# Designing a minibinder against ribosomal protein bS6

The target is bS6, a protein of the small ribosomal subunit, from an Aerophobetes bacterium.

Target sequence: MDTYEVILAFQPELDEEIRKATLEKLESIISDGKGKIEDLNQLGMRKFAYEVKKAKEGFFVLASFQTEPSQISRIREFLNSDEVIVRAMLTKQRIPAKGEKDGQSEQSAVDRTSHQGT

The site covers a β-sheet face bearing Ile7, Phe60 and Met89, the strand edge from Arg87 to Lys92, and neighboring loops and a helix. The 74-residue binder pairs a short strand with that edge and lays its second helix across the face.

Starting binder: GEEYDFEEYFLFDDLPPEIKKKMKEYWKKFVKKLEKKEFSEEKIKKVLRLMLMRLFQNEVDDDFYEEIMDILDN

All structures and binding outcomes here come from computation rather than experiment. Each trial modifies the template, meaning the best design so far.

## Trial 1

With E8R, L11M and F56M, the binder is predicted to be looser than the template. Binder Met56 loses the ring's reach to target Leu8 and Ala9, while Met11 trades target Ile72 for Thr91. Binder position 8 barely participates. Poorer packing may contribute, but the substitutions cannot be separated.

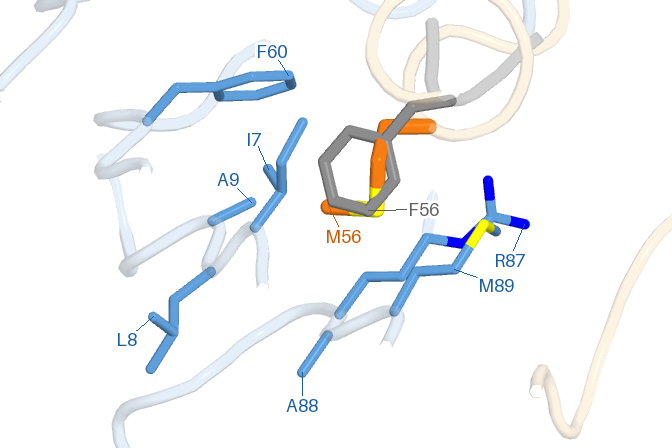
F56M near target Ile7, Phe60 and Met89, with the old side chain gray, the new one orange and target residues blue. Dashes in these pictures mark polar contacts in a single prediction; the text goes by what most predictions agree on, which may be fewer bonds.

## Trial 2

Y4L, D13F and D14N weaken predicted binding. Binder Phe13 adds packing on target Arg76, Asn80 and Leu90, but Asn14 loses the hydrogen bond that Asp14 makes to the backbone of target Ala88. Binder position 4 stays peripheral. Removing two acids near target arginines may outweigh the added packing.

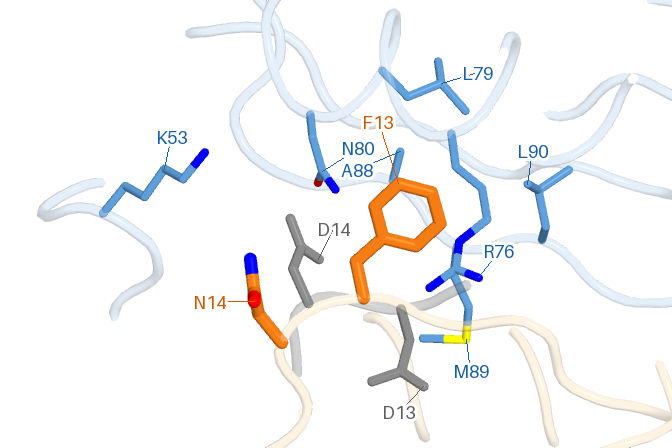
D13F and D14N near target Arg76, Asn80 and Met89.

## Trial 3

The predicted effect of F12K and E59I on binding is a reduction. Binder Phe12 packs against several target residues and pairs its backbone with Leu90. Lys12 instead bonds to the backbone of target Leu79 and Ile85, and the binder shifts, also losing strand pairing with target Lys92. Binder position 59 remains marginal, making the lysine the likelier cause.

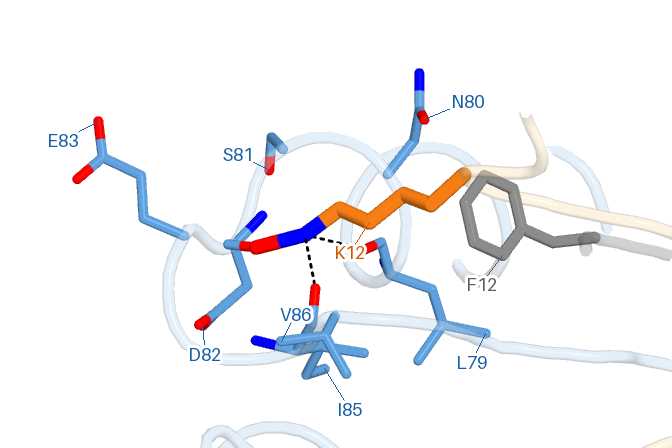
F12K near target Leu79, Asn80 and Ile85, with the old binder laid onto the new pose.

## Trial 4

The binder receives E8R and L34M, and its predicted binding suffers. Binder Met34 now packs on target Ile95, and Arg8 only grazes target Lys92. Elsewhere, binder Leu11 loses target Ile72 and a hydrogen bond to Arg76. The substituted residues' own contacts do not explain the decline.

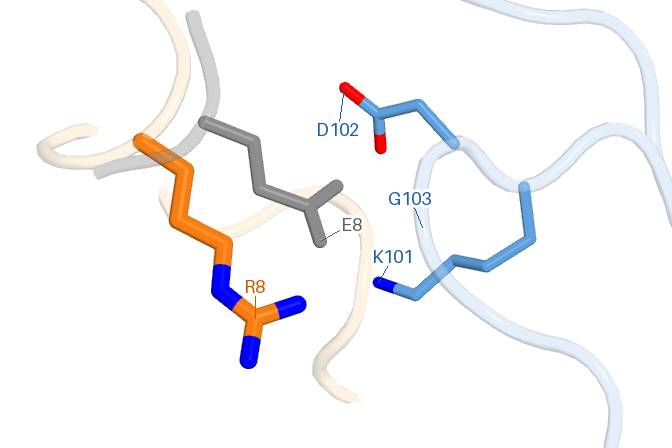
E8R near target Lys101, Asp102 and Gly103.

## Trial 5

With L34V, E41Q and F56V, the binder is predicted to be tighter, and it becomes the template. Binder Gln41 replaces a salt bridge to target Arg94 with packing there and a hydrogen bond to the Ile95 backbone. Binder Val56 touches fewer residues than phenylalanine but retains target Ile7, Phe60, Arg87 and Met89, while Val34 stays peripheral. The smaller side chain at 56 may let the helix settle closer, though the credit belongs to the trio.

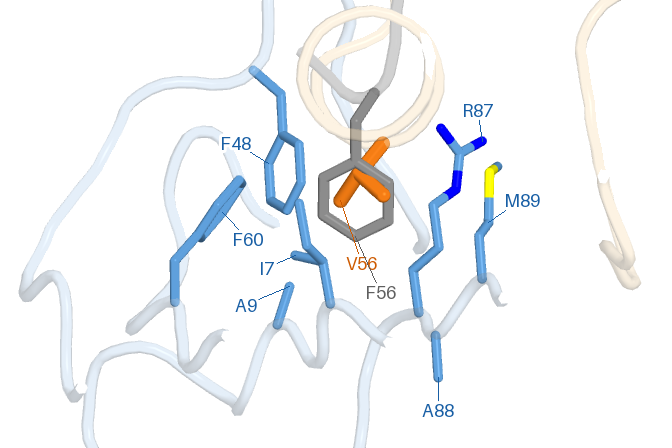
F56V near target Ile7, Phe60, Arg87 and Met89.

## Trial 6

L15N, L52V and M53F sharply weaken predicted binding. Binder Leu52 spans target Glu5, Val6, Ile7, Met89, Leu90 and Thr91, whereas valine reaches only Ile7 and Met89. Binder Phe53 adds target Leu43, Asn15 makes little contact, and the binder shifts. Underfilling the center of the interface is a plausible cause.

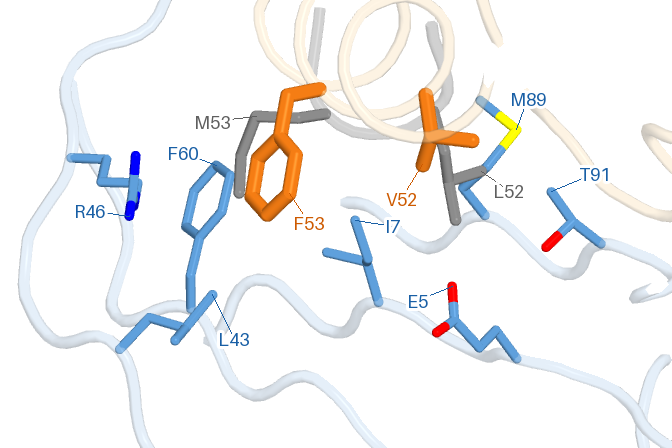
L52V and M53F near target Ile7, Leu43, Phe60 and Met89.

## Trial 7

The predicted effect of L11I on binding is an improvement, and it is carried forward. Both binder side chains pack on target Arg76 and Leu90, with the same backbone pairing to Leu90. Contacts therefore do not explain the gain. Isoleucine branches at its β-carbon and favors strands, so it may steady this pairing.

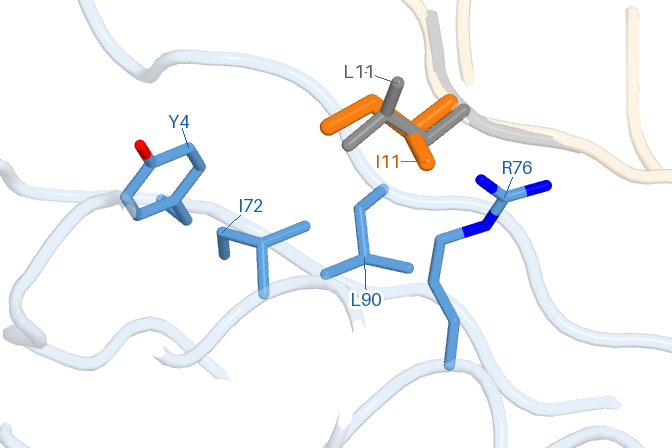
L11I near target Arg76 and Leu90.

## Trial 8

The binder receives L15I, V56M and E59K, and predicted binding declines. Binder Met56 recovers the original phenylalanine's wider contacts, Ile15 packs on target Met89, and Lys59 pulls back from target Ala49. Meanwhile, binder Leu52 loses target Val6 and Leu90. Extra bulk at 56 may come at its neighbor's expense.

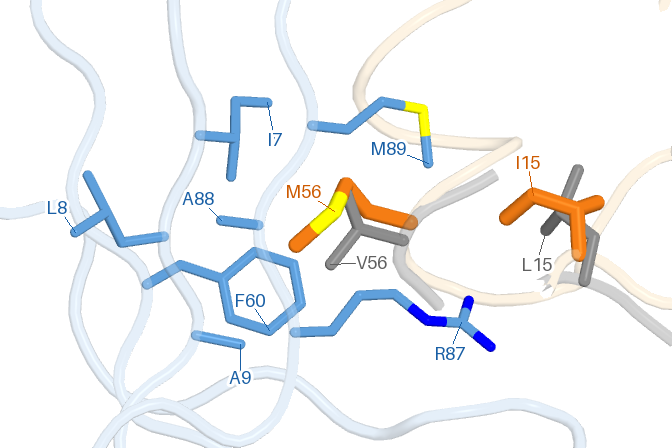
V56M and L15I near target Ile7, Phe60, Arg87 and Met89.

## Trial 9

With I11L and K45R, the binder is predicted to be looser. Neither substitution changes partners: binder position 11 keeps target Arg76 and Leu90, and position 45 keeps target Gln93. Undoing the gain of trial 7 could account for the result, leaving the arginine's effect unknown.

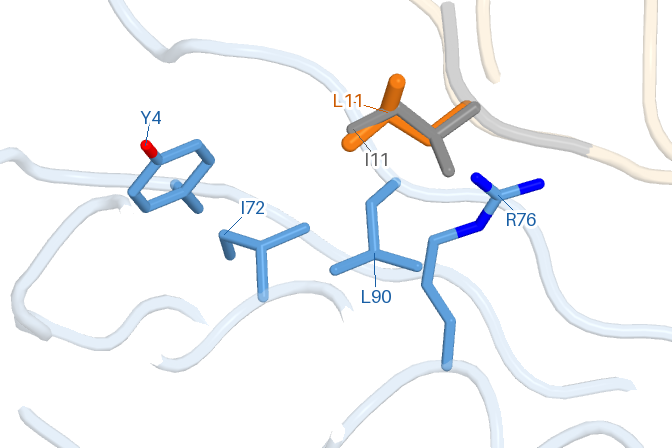
I11L near target Arg76 and Leu90.

## Trial 10

N58Y weakens predicted binding. Like the asparagine, binder Tyr58 packs on target Tyr50 and hydrogen-bonds to Arg87, and it adds packing on Val52 and Arg87. Since no contact is lost, the cost may lie in fitting a bulky ring into this binder loop.

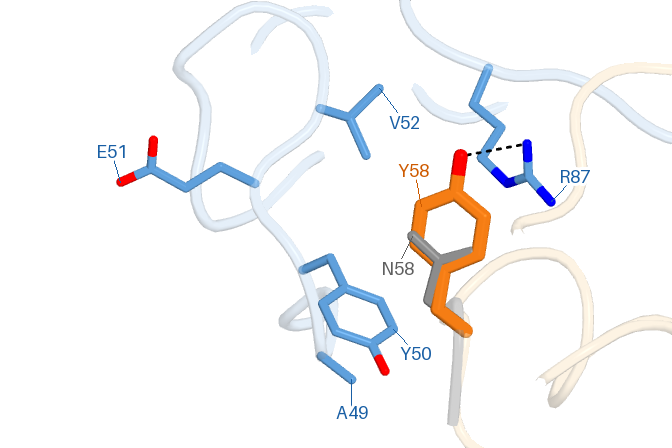
N58Y near target Tyr50, Val52 and Arg87.

## Trial 11

The predicted effect of F10H, E35R and L55M on binding is a reduction. Binder His10 gives up phenylalanine's packing on target Thr91. Binder Arg35 gains the backbone of target Pro96 and packs on Lys98, while Met55 preserves leucine's contacts. Gains at the rim may not repay looser packing along the strand.

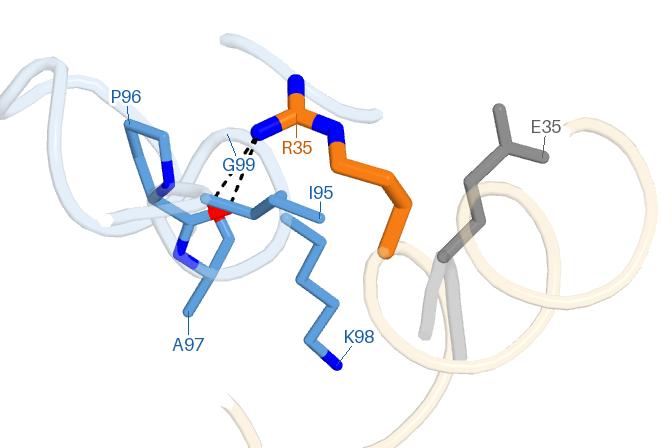
E35R near target Pro96 and Lys98.

## Trial 12

The binder receives K37L, K45N and V56I, and predicted binding falls steeply. Binder Leu37 barely reaches the target, and Asn45 keeps target Gln93. Binder Ile56 trades target Met89 for Ala88, while Met53 loses target Phe60. The helix may sit less well, whether from added bulk at 56 or from asparagine's poor helix propensity.

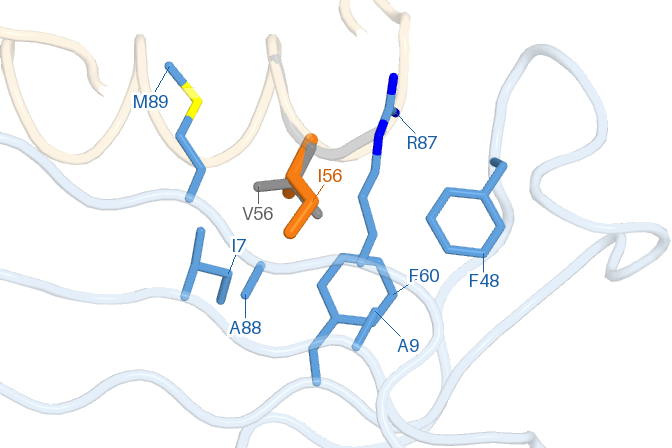
V56I near target Phe60, Ala88 and Met89.

## Trial 13

With D13N, D14G and L52I, the binder is predicted to be much looser. Binder Asn13 loses aspartate's salt bridge to target Arg76 and hydrogen bond to Asn80, although Gly14 keeps a backbone bond to target Arg87. Binder Ile52 loses target Glu5, Val6 and Leu90. Both polar anchoring and central packing erode, and either could matter.

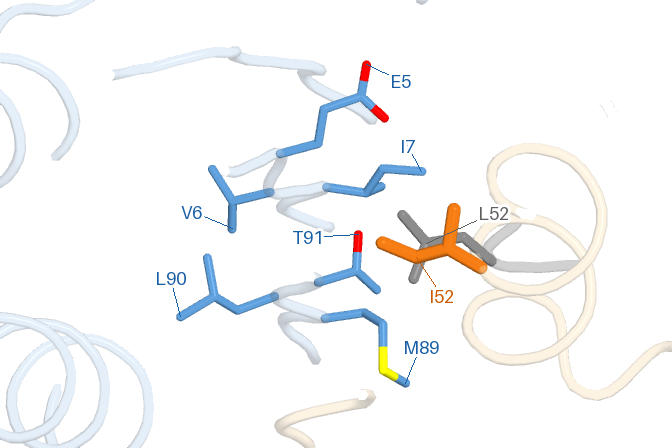
L52I near target Glu5, Ile7, Met89 and Thr91.

## Trial 14

F10V and L52I weaken predicted binding. Binder Val10 only brushes target Thr91, where phenylalanine packs. Binder Ile52 keeps most of leucine's partners this time, losing only target Glu5. Both substitutions reduce reach, and isoleucine also suits a helix less well than leucine.

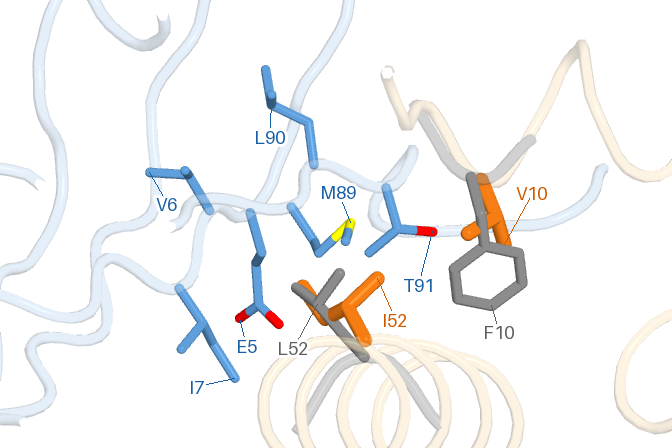
L52I and F10V near target Ile7, Met89 and Thr91.

## Trial 15

The predicted effect of F12V and N58G on binding is an improvement, giving a new template. Binder Val12 packs on target Met89, as phenylalanine does in the preceding template. Binder Gly58 gives up packing on target Tyr50 and a hydrogen bond to Arg87, so contacts do not explain the gain. Glycine may relax the loop, consistent with tyrosine's poor showing, but valine could equally be responsible.

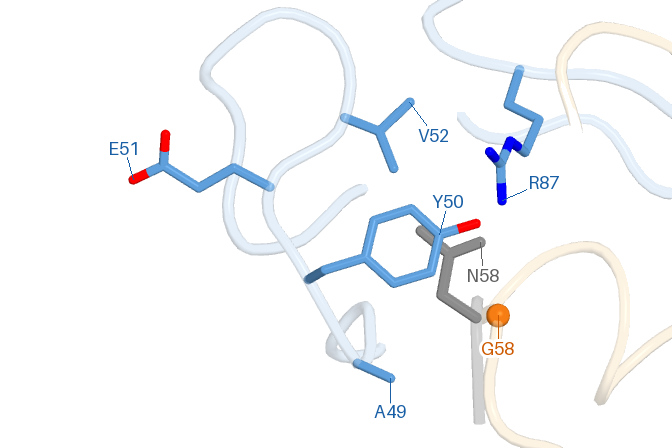
N58G near target Ala49, Tyr50 and Arg87.

## Trial 16

The binder receives L52I and L55I, and predicted binding drops sharply. Binder Ile52 loses target Leu90, while Ile55 gains target Met89. Farther away, binder Tyr9 loses its backbone pairing with target Lys92, and binder Gln57 its bond to target Lys47. Two β-branched residues about a turn apart may disturb the helix enough to loosen distant contacts.

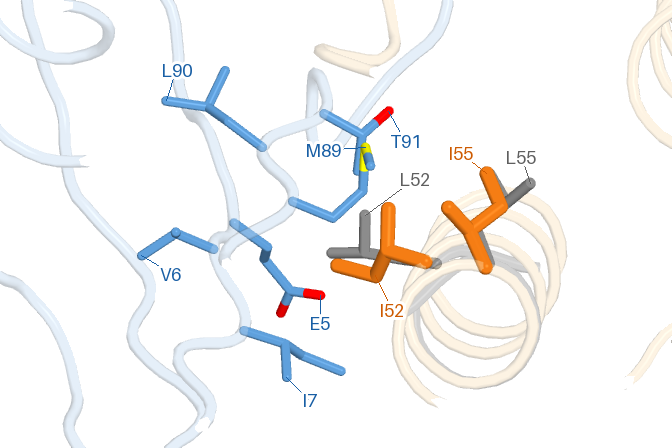
L52I and L55I near target Ile7, Met89 and Leu90.

## Trial 17

With E3R, L52K and V56L, the binder is predicted to be far looser. Binder Lys52 forms a salt bridge with target Glu5 and a hydrogen bond to Thr91, but places a charge beside hydrophobic Ile7 and Met89. Binder Leu56 loses the backbone bond to target Arg87, and Arg3 stays peripheral. The new polar bonds may not repay the cost of burying lysine.

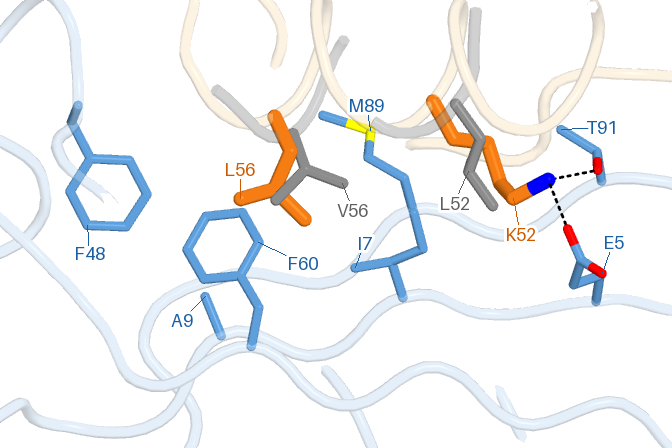
L52K and V56L near target Glu5, Ile7, Phe60 and Met89.

## Trial 18

L15T greatly weakens predicted binding. Binder Leu15 packs on target Met89, whereas threonine hydrogen-bonds to target Arg87. Binder Ile11 also loses its packing on target Leu90. This single substitution suggests that hydrophobic bulk at 15 is worth more than an added polar bond.

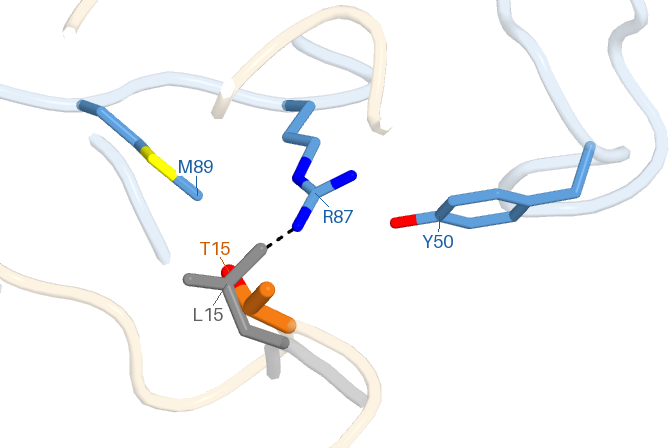
L15T near target Tyr50, Arg87 and Met89.

## Trial 19

The predicted effect of F10W on binding is a large reduction. Both binder rings pack on target Thr91, so contacts offer no explanation. Since smaller residues here also appear in weaker designs, phenylalanine may be the best fit for the available space.

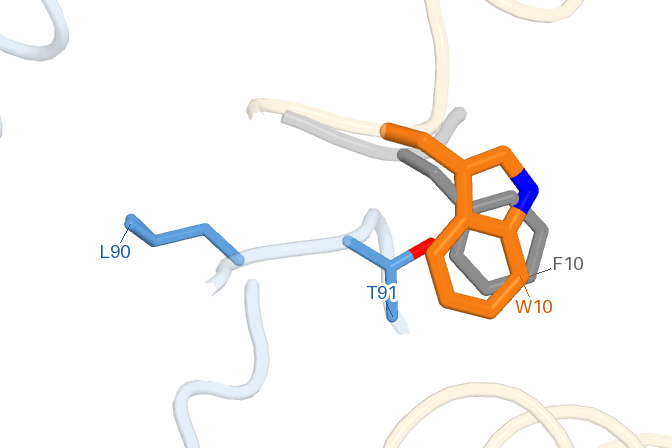
F10W near target Leu90 and Thr91.

## The resulting design

The best design comes from trial 15 and carries L11I, F12V, L34V, E41Q, F56V and N58G. It is predicted to bind far better than the starting binder, with a confidently modelled interface.

Final binder: GEEYDFEEYFIVDDLPPEIKKKMKEYWKKFVKKVEKKEFSQEKIKKVLRLMLMRLVQGEVDDDFYEEIMDILDN

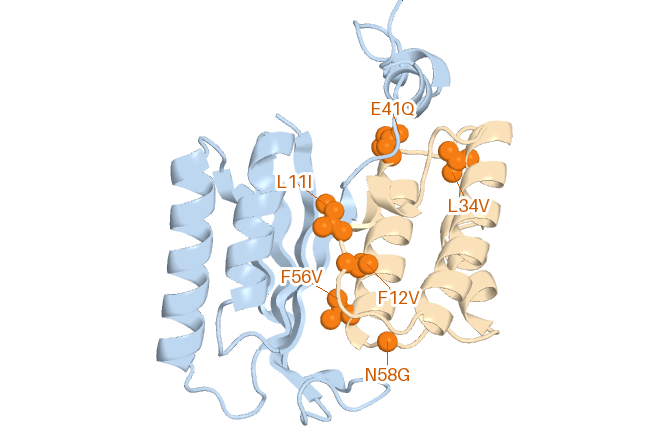
The final complex, with the target pale blue, the binder pale orange and side chains that differ from the start as orange spheres.

## What this target wants from a binder

The predictions favor a binder strand whose Tyr9 and Ile11 pair with target Lys92 and Leu90. Single substitutions support three binder choices most directly: isoleucine over leucine at 11, phenylalanine over tryptophan at 10, and leucine over threonine at 15, beside target Met89.

On the sheet face formed by target Ile7, Phe60 and Met89, they favor binder Leu52 and a compact Val56. Every design replacing either fares worse, although always with other substitutions present. Binder Val12 and Gly58 are favored as a pair.

Around this center, the best design retains binder Asp13 bonded to target Asn80, binder Arg49 paired with target Glu5, and binder Gln57 bonded to the backbone of target Lys47 and Ala49. Binder Trp27, Phe30 and Leu48 pack on target Ile95, whose backbone bonds to binder Gln41.

The predictions discourage charge or β-branching at binder position 52, lysine at 12, small polar residues at 15 and a bulky ring at 58. Against this target, they favor side chains that fit closely over those that simply add contacts.